The target was orotidine 5'-phosphate decarboxylase from fungi.

Target sequence: MSSITLQSYASRAAKQPNPAAKALLECMERKQTNLCVSIDVTNKQDLLDVCEAVGRNVCLVKTHIDIVEDFDMDLVHQLTQLSEKHDFLIFEDRKFADIGNTVSLQYSAGVHKIASWSHITNAHLVPGPSVISGLAKVGQPLGRGLLLLAEMSSEGALTKGDYTQACVDEAHKDTTGFVCGFIAMSRVDERERANTHRDLLILTPGVGLDVKGDGLGQQYRTPDQVIRESGCDVIIVGRGIYGALTTEEGKADKKAAFAKVSEQGERYKTAGWDAYLKRIGQK

Starting minibinder sequence: SLFEVLLEAAKEAGLTPEERRLLRRYRMDFQDALVYIVLVQMERRGGRADQAAIQRFFSVANRVAESRGLSRREKERLLEAAASEFFSS

Predicted structure:
């Protein structure tokens, strides 16, 4: 277990050079949560209503803004207001996979203007390491953070060995401080560079509390497995939280559905935070 | 769809039935599908990547996906050509 995982989020925040990662770690300690909710809904009002229902329980809201069918900049304004009201950061899961001037424009411009409102975003390195410099040109002056997609949550879908190591190597080469962590299933940089590199965050999808083997090969890990056992920092939970909205019962009774959403937010916050406290020897 | 164009190009380039099944499981996210296709090709080439070919492929695929000035048929043709060029590089 690396020295990073034994430290409190507050101690790590004090040393964090990336402004967005520092703000995230501070938020986590202030709110006693390491929960990110992934809100993969297609309707503007549903996105805002989930933020209202769980915002007090999360440090981070992950969006797929491109699937919101009625997107407009008013959504961005209201989302920003909810971020301030409930004290959470915003992570647009854009998965940038282009380079040079093109990726800079994808980040700064277009319909969504992601760099103007999203504290953190992510990228695939498959096009080459210049995806980082293209995004950093825009995001670094704005105090943003970049996560590299080092591992996928899908079983057996992508090569982990050499590709994951390349992501780790490129994060260590980043002198701008714009790269602040990884999307990964474990602390992928623990062995090789723990003593010579910045504290990089690990944000982990594929987390569930109620998954009893769906019979189709999907395997979810618990908050305890992810945070305490694997040394990850933030749990990303999607349908385990917002899923009540997508059922016929939830569509027919939205008040009950949002009450369930809020209840699930509390469950995952508690589980993730308990795992963190155990990891650092305080529970 | 643009995803079905990618899938057909991958089939013609010799991705295995198992690889194509995994790609279909990813189809709801076009970026993940592009990444998967490239990673399969890198494994076939012993982990080596022709970064220029990869950059050209992603640049065309992303431009086609985001373009508003191209017809559906033009998008499909350009994507197919880009995929064929990448798989033959």
């Amino acid at each position: 277990m690396s020295s990073i995982t034994l430290q409190s989020y507050a101690s790590r925040a004090a040393k964090q050079p990336n402004p967005a990662a520092k703000a995230l770690l501070e938020c986590m300690e202030r709110k006693q949560t390491n929960l990110c909710v992934s809100i993969d809904v297609t309707n503007k009002q549903d996105l805002l209503d989930v933020c209202e229902a769980v915002g007090r329980n999360v440090c981070l809201v992950k969006t797929h803004i491109d699937i919101v069918e009625d997107f407009d900049m008013d959504l961005v304004h209201q989302l920003t207001q909810l971020s301030e009201k409930h004290d959470f950061l915003i992570f647009e899961d854009r998965k940038f996979a282009d380079i040079g001037n093109t990726v800079s424009l994808q980040y700064s411009a277009g319909v969504h203007k992601i760099a103007s409102w999203s504290h953190i975003t992510n990228a695939h390195l498959v096009p080459g390491p210049s995806v980082i410099s293209g995004l950093a040109k825009v995001g670094q002056p704005l105090g943003r953070g970049l996560l590299l997609l080092a591992e996928m949550s899908s079983e057996g879908a992508l090569t982990k060995g050499d590709y994951t190591q390349a992501c780790v190597d490129e994060a260590h080469k980043d002198t701008t401080g714009f790269v602040c962590g990884f999307i990964a299933m474990s602390r992928v940089d623990e062995r090789e560079r723990a003593n010579t590199h910045r504290d990089l965050l690990i944000l982990t999808p594929g987390v569930g509390l109620d998954v009893k083997g769906d019979g189709l090969g999907q395997q979810y890990r618990t908050p305890d497995q992810v945070i305490r056992e694997s040394g990850c920092d933030v749990i990303i939970v999607g349908r385990g939280i917002y899923g009540a909205l997508t059922t016929e019962e939830g569509k027919a009774d939205k008040k009950a559905a949002f009450a369930k959403v809020s209840e699930q937010g509390e469950r995952y916050k508690t589980a993730g935070w308990d795992a963190y406290l155990k990891r650092i020897g305080q529970k | 769809s643009l995803f079905e164009v990618l899938l057909e190009a991958a089939k013609e380039a010799g991705l295995t039935p198992e690889e194509r099944r995994l790609l279909r499981r990813y189809r709801m996210d076009f970026q993940d599908a592009l990444v998967y296709i490239v990673l399969v090709q890198m494994e076939r080439r012993g982990g080596r990547a022709d970064q220029a070919a990869i950059q050209r492929f992603f640049s065309v695929a992303n431009r086609v996906a985001e373009s508003r000035g191209l017809s559906r048929r033009e998008k499909e043709r350009l994507l197919e050509a880009a995929a064929s060029e990448f798989f033959s590089s």

All structures and binding outcomes here were computed, and none was tested by experiment.

## Design 1

Y26R+Q55N was predicted to diminish binding relative to the starting binder, the first template. Binder Y26 had rested against target S154, while binder Q55 had touched target I99 and hydrogen-bonded to the backbone of P127. Asparagine may be too short for that bond, but the variant could not be placed reliably, leaving the cause uncertain.

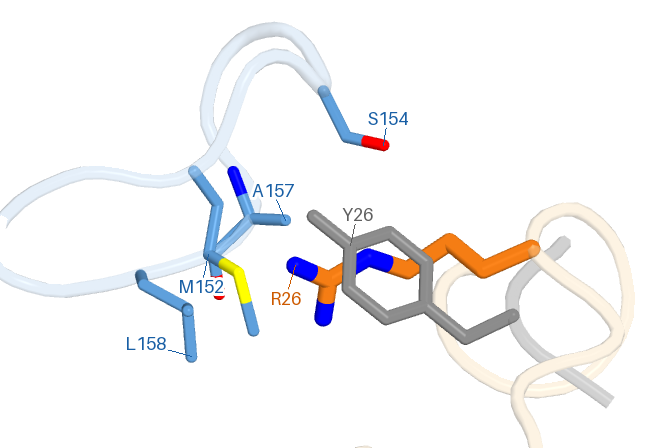
Y26R overlaid on the earlier pose near target M152, S154 and L158, with the old side chain gray, the new one orange and target residues blue. Here and below, any dashes link polar atoms that lie close in one sampled model; the text counts only contacts that most of the models share.

## Design 2

D29V+I54N+N62P+E66Q was expected to be a weaker binder. It removed the charges that had paired with target K95 and R94, made a hydrophobic contact with target V126 polar, and put proline inside helix 4. Any of these could have hurt, and no dependable pose emerged to distinguish them. The template stood.

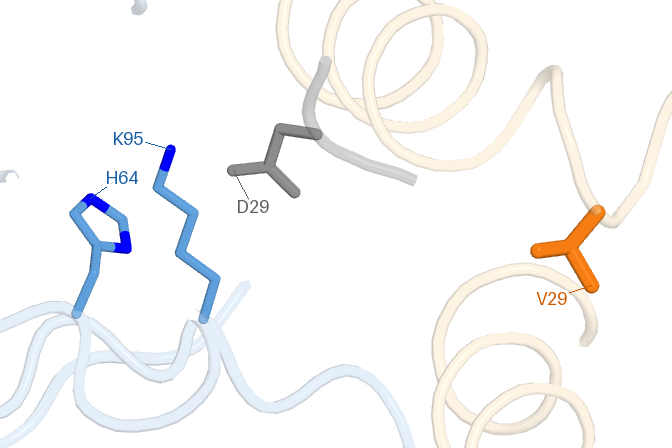
D29V overlaid on the earlier pose beside target H64 and K95.

## Design 3

L22V+Q31N was predicted to be advantageous and became the template. Binder Q31 had lain against target K95, whereas N31 hydrogen-bonded to that residue's backbone and touched target A97. Position 22 stayed peripheral. Elsewhere, the binder gained contacts with target H64, M152 and E155 but lost its salt bridge to R94. Neither substitution could be credited alone.

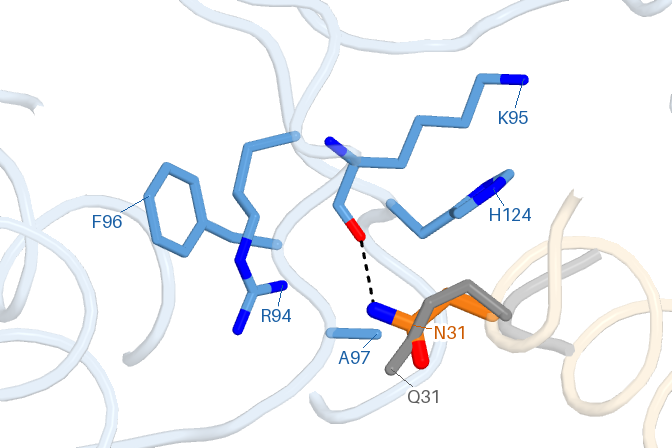
Q31N beside target K95, A97 and H124.

## Design 4

F3L+M28I+A65Y+R68P was predicted to boost binding, and all four substitutions were carried forward. In a binder loop, M28 had only grazed target H64; I28 nestled against target D40, H64 and I67, with its backbone hydrogen-bonded to H64. On helix 4, Y65 reached target D66, as alanine had not, and formed a hydrogen bond. The salt bridge from binder E66 to target R94 also returned. Positions 3 and 68 made no lasting contact, so I28 and Y65 were the likelier contributors.

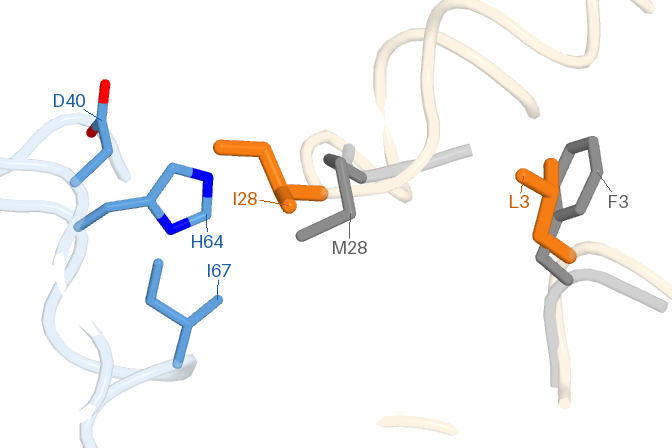
M28I and F3L, shown with target D40, H64 and I67.

## Design 5

V35G+Y36F was predicted to be severely damaging and was dropped. Binder V35, on helix 3, had sat against target H124, V126 and M152, whereas glycine scarcely reached H124. The ring at position 36 moved from target L158 to M152. The whole pose shifted, gaining hydrogen bonds to target E92 and R94 but losing those to H124 and the K95 backbone. Glycine probably left a cavity and loosened the helix, although its effect was not isolated.

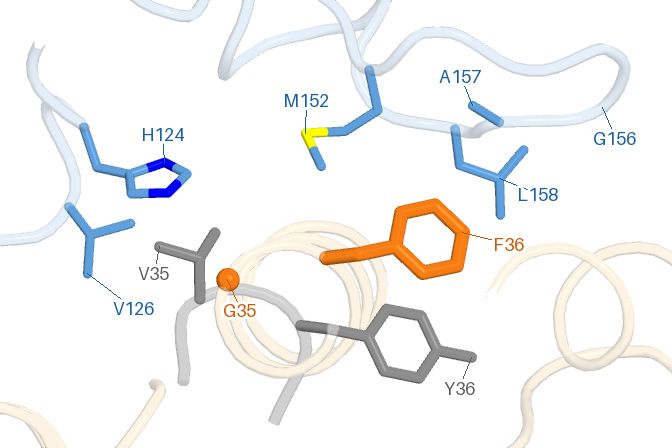
V35G+Y36F among target H124, V126, M152 and L158.

## Design 6

N62G+Y65F was expected to be a much weaker binder, so the template was kept. Binder N62 had hydrogen-bonded to the backbone of target A97, and binder Y65 to target D66. Both bonds disappeared, and F65 made no persistent contact. This suggested that the tyrosine hydroxyl had held the ring against the carboxylate, though glycine may also have destabilized helix 4.

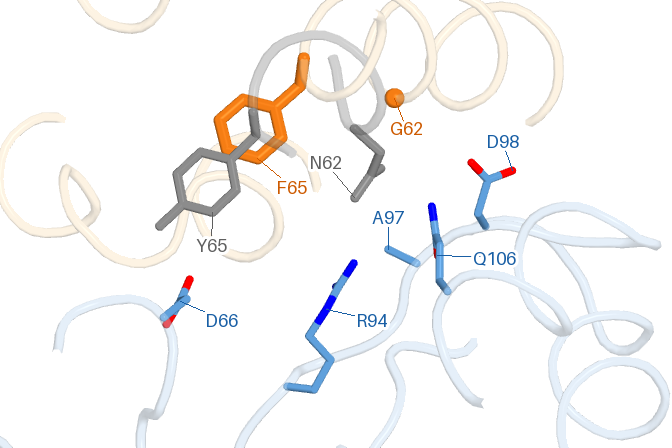
N62G+Y65F near target D66, A97 and D98.

## Design 7

For D32S+Y65R, the prediction was diminished binding, and neither was retained. Binder S32 kept the hydrogen bond to target H124 but lost aspartate's salt bridge to K95 and its packing against K95 and M152. Binder R65 gave up the bond to target D66 and brought positive charge near target R94. Both changes seemed ill suited to this basic stretch of the target.

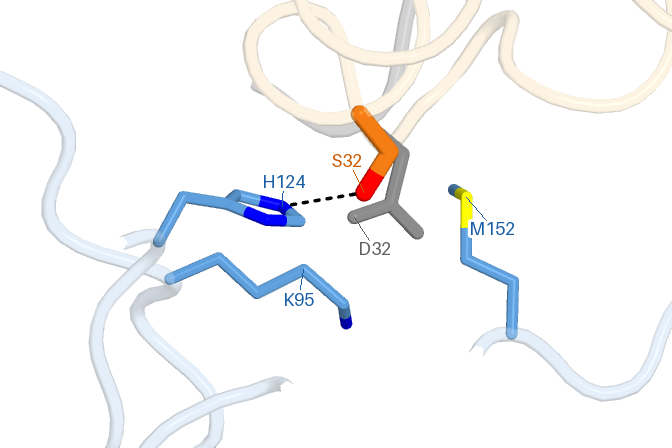
D32S beside target K95, H124 and M152.

## Design 8

L39M+Q55H was predicted to be damaging and was set aside. Binder M39 extended leucine's contact with target L158 to T159 and Y163. Binder H55 still touched target I99 but traded the bond to the P127 backbone for one to D98. That trade, or a new approach of binder R27 to the similarly charged target R239, may have outweighed the added packing.

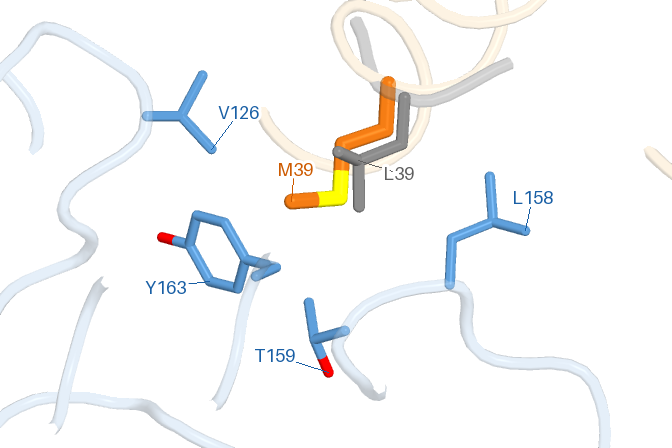
L39M near target L158, T159 and Y163.

## Design 9

Y26V+Y65R was predicted to diminish binding sharply, leaving the template unchanged. Binder Y26 had leaned on target M152, but the smaller valine only brushed S154. Arginine at position 65 again replaced the bond to target D66 with likely repulsion from R94, and binder N62 lost its bond to target A97. Both the loop and helix 4 thus appeared to lose support.

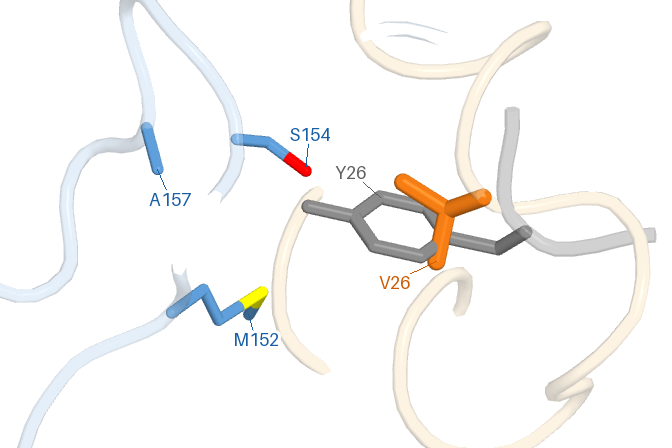
Y26V near target M152, S154 and A157.

## Design 10

Q55M+E66N was expected to give a weaker binder and was not adopted. Binder M55 preserved the packing against target I99 but could not donate a hydrogen bond to the P127 backbone. The shorter, neutral N66 lost the salt bridge to target R94. Packing alone apparently did not make up for these polar interactions.

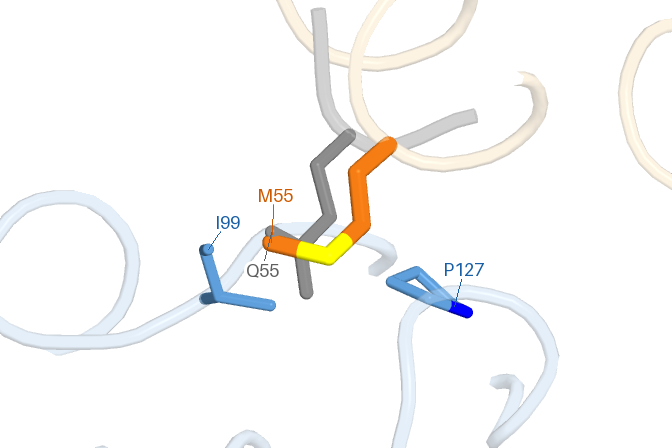
Q55M beside target I99 and P127.

## Design 11

R25S+E43R was predicted to be advantageous, giving a new template. Binder R25 had only skimmed target E155, L216 and G217, and serine made no stable contact. On helix 3, R43 reached target L158, which glutamate had not. The long aliphatic stem of arginine can pack against leucine, but removing a loosely placed arginine at position 25 may also have helped.

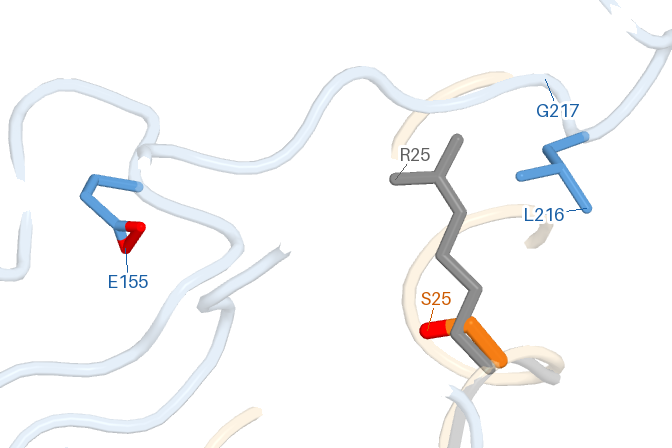
R25S with target E155, L216 and G217.

## Design 12

N31Q+F58V was predicted to be tolerated, with about the same binding, and the template stayed. Binder Q31 lay against target K95 without asparagine's backbone bond. Binder V58 kept contact with target P127 but lost A97 and V126. New packing of binder Y26 on target S154, and of binder E66 on target Q106, may have compensated.

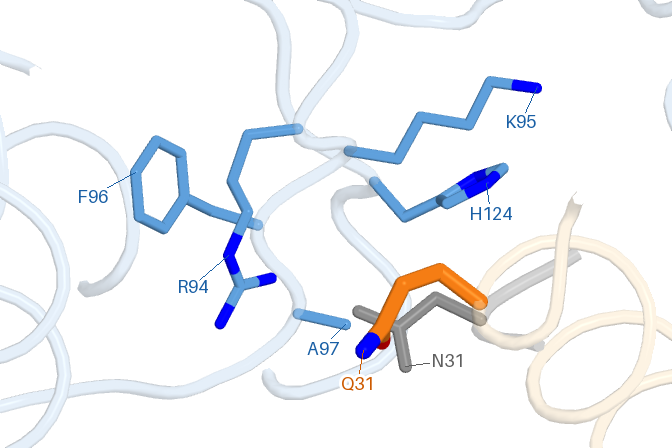
N31Q beside target K95, F96 and A97.

## Design 13

With F58Y+E66Q, a far weaker binder was expected, and the pair was discarded. Binder Y58 touched target A97 but no longer V126 or P127, while Q66 lost the salt bridge to target R94. Binder V35 also lost contact with target V126, and binder Q51 its bond to target P127. Since valine had been tolerated at position 58, the added hydroxyl may have fitted worse than a smaller hydrophobic group, though the lost charge could share the blame.

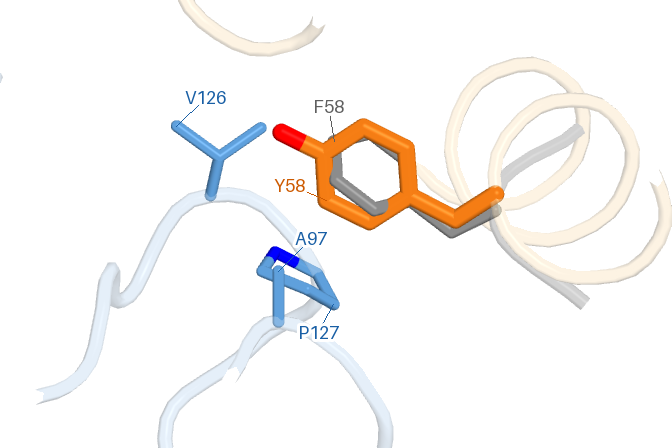
F58Y among target A97, V126 and P127.

## Design 14

Y36V+I54V was predicted to be highly damaging and was rejected. The direct contacts did not explain this: binder Y36 had no consistent contact in this template, V36 grazed target M152, and V54 still touched target V126. The effect may have been indirect, since binder Y26 lost a hydrogen bond to target S154 and binder I28 lost contact with target D40.

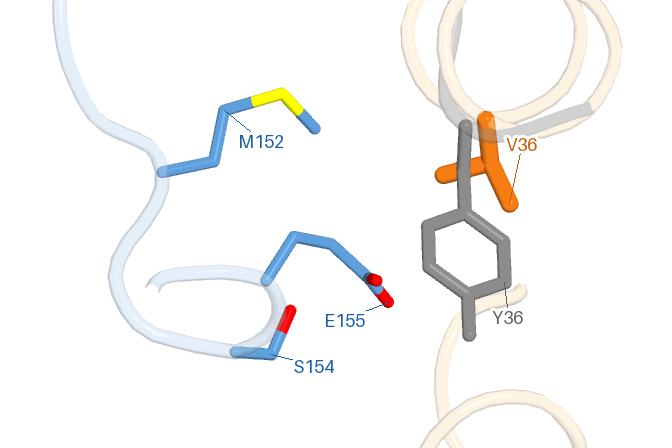
Y36V near target M152, S154 and E155.

## Design 15

N31Q+V64A was expected to be a stronger binder and replaced the template. Binder Q31 again packed against target K95, giving up the backbone bond and the contact with A97. Neither residue at binder position 64 steadily touched the target, so the contacts left the gain unexplained. Alanine favors helices more than valine does and may have steadied helix 4.

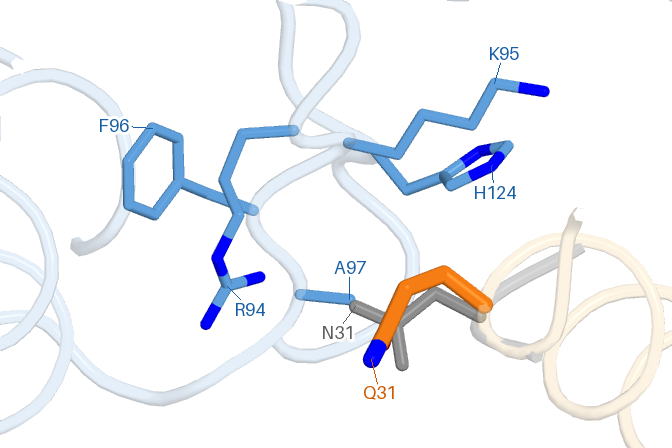
N31Q with target R94, K95, A97 and H124.

## Design 16

Q31N+D32T was predicted to diminish binding and was not kept. Binder N31 regained its bond to the target K95 backbone. Binder T32 still bonded to target H124 but lacked the salt bridge to K95, and binder N62 lost its bonds to target A97 and D98. As with serine in design 7, loss of the charge at position 32 was a plausible cause.

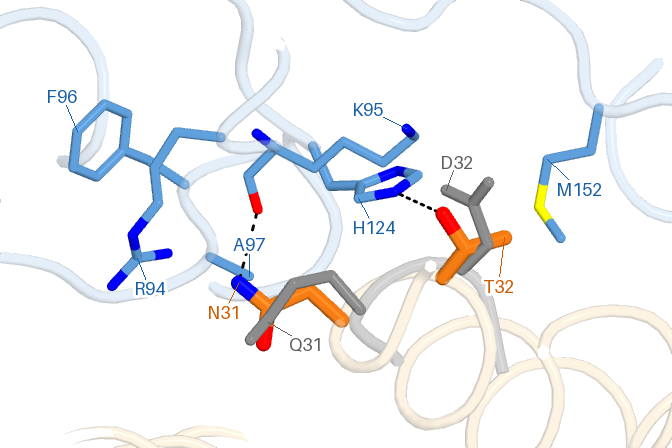
Q31N+D32T near target K95, A97, H124 and M152.

## The final design

Design 15 was the best overall, with a confidently modelled interface and far better predicted binding than the start. It carried F3L+L22V+R25S+M28I+E43R+V64A+A65Y+R68P, with position 31 back at glutamine.

Final sequence: SLLEVLLEAAKEAGLTPEERRVLRSYRIDFQDALVYIVLVQMRRRGGRADQAAIQRFFSVANRAYESPGLSRREKERLLEAAASEFFSS

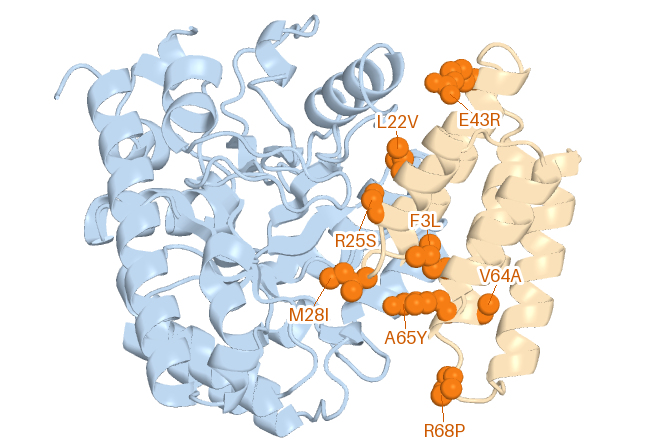
The final complex, with the target pale blue, the binder pale orange and side chains that differ from the start as orange spheres.

The predictions favored acidic binder residues facing the target's basic loop: D29 and D32 for target K95, and E66 for target R94. They also favored hydrophobic side chains at binder positions 35, 38, 54 and 58 around target V126, with binder Y36, L39 and R43 against target L158. In the binder loop, the preferred designs placed Y26 against target M152 and I28 against target D40, H64 and I67. Along helix 4, they used hydrogen bonds from Q55 and N62 to the target backbone at P127 and A97, and from Y65 to target D66. Binder position 31 accepted either amide side chain.

Because substitutions always came in groups, the warnings remained inferences. On the binder, the predictions argued against neutralizing positions 32 or 66, placing arginine at 65, introducing glycine or proline at interface positions in the helices, adding a hydroxyl at 58, and replacing Q55 or the tyrosines at 26, 36 and 65.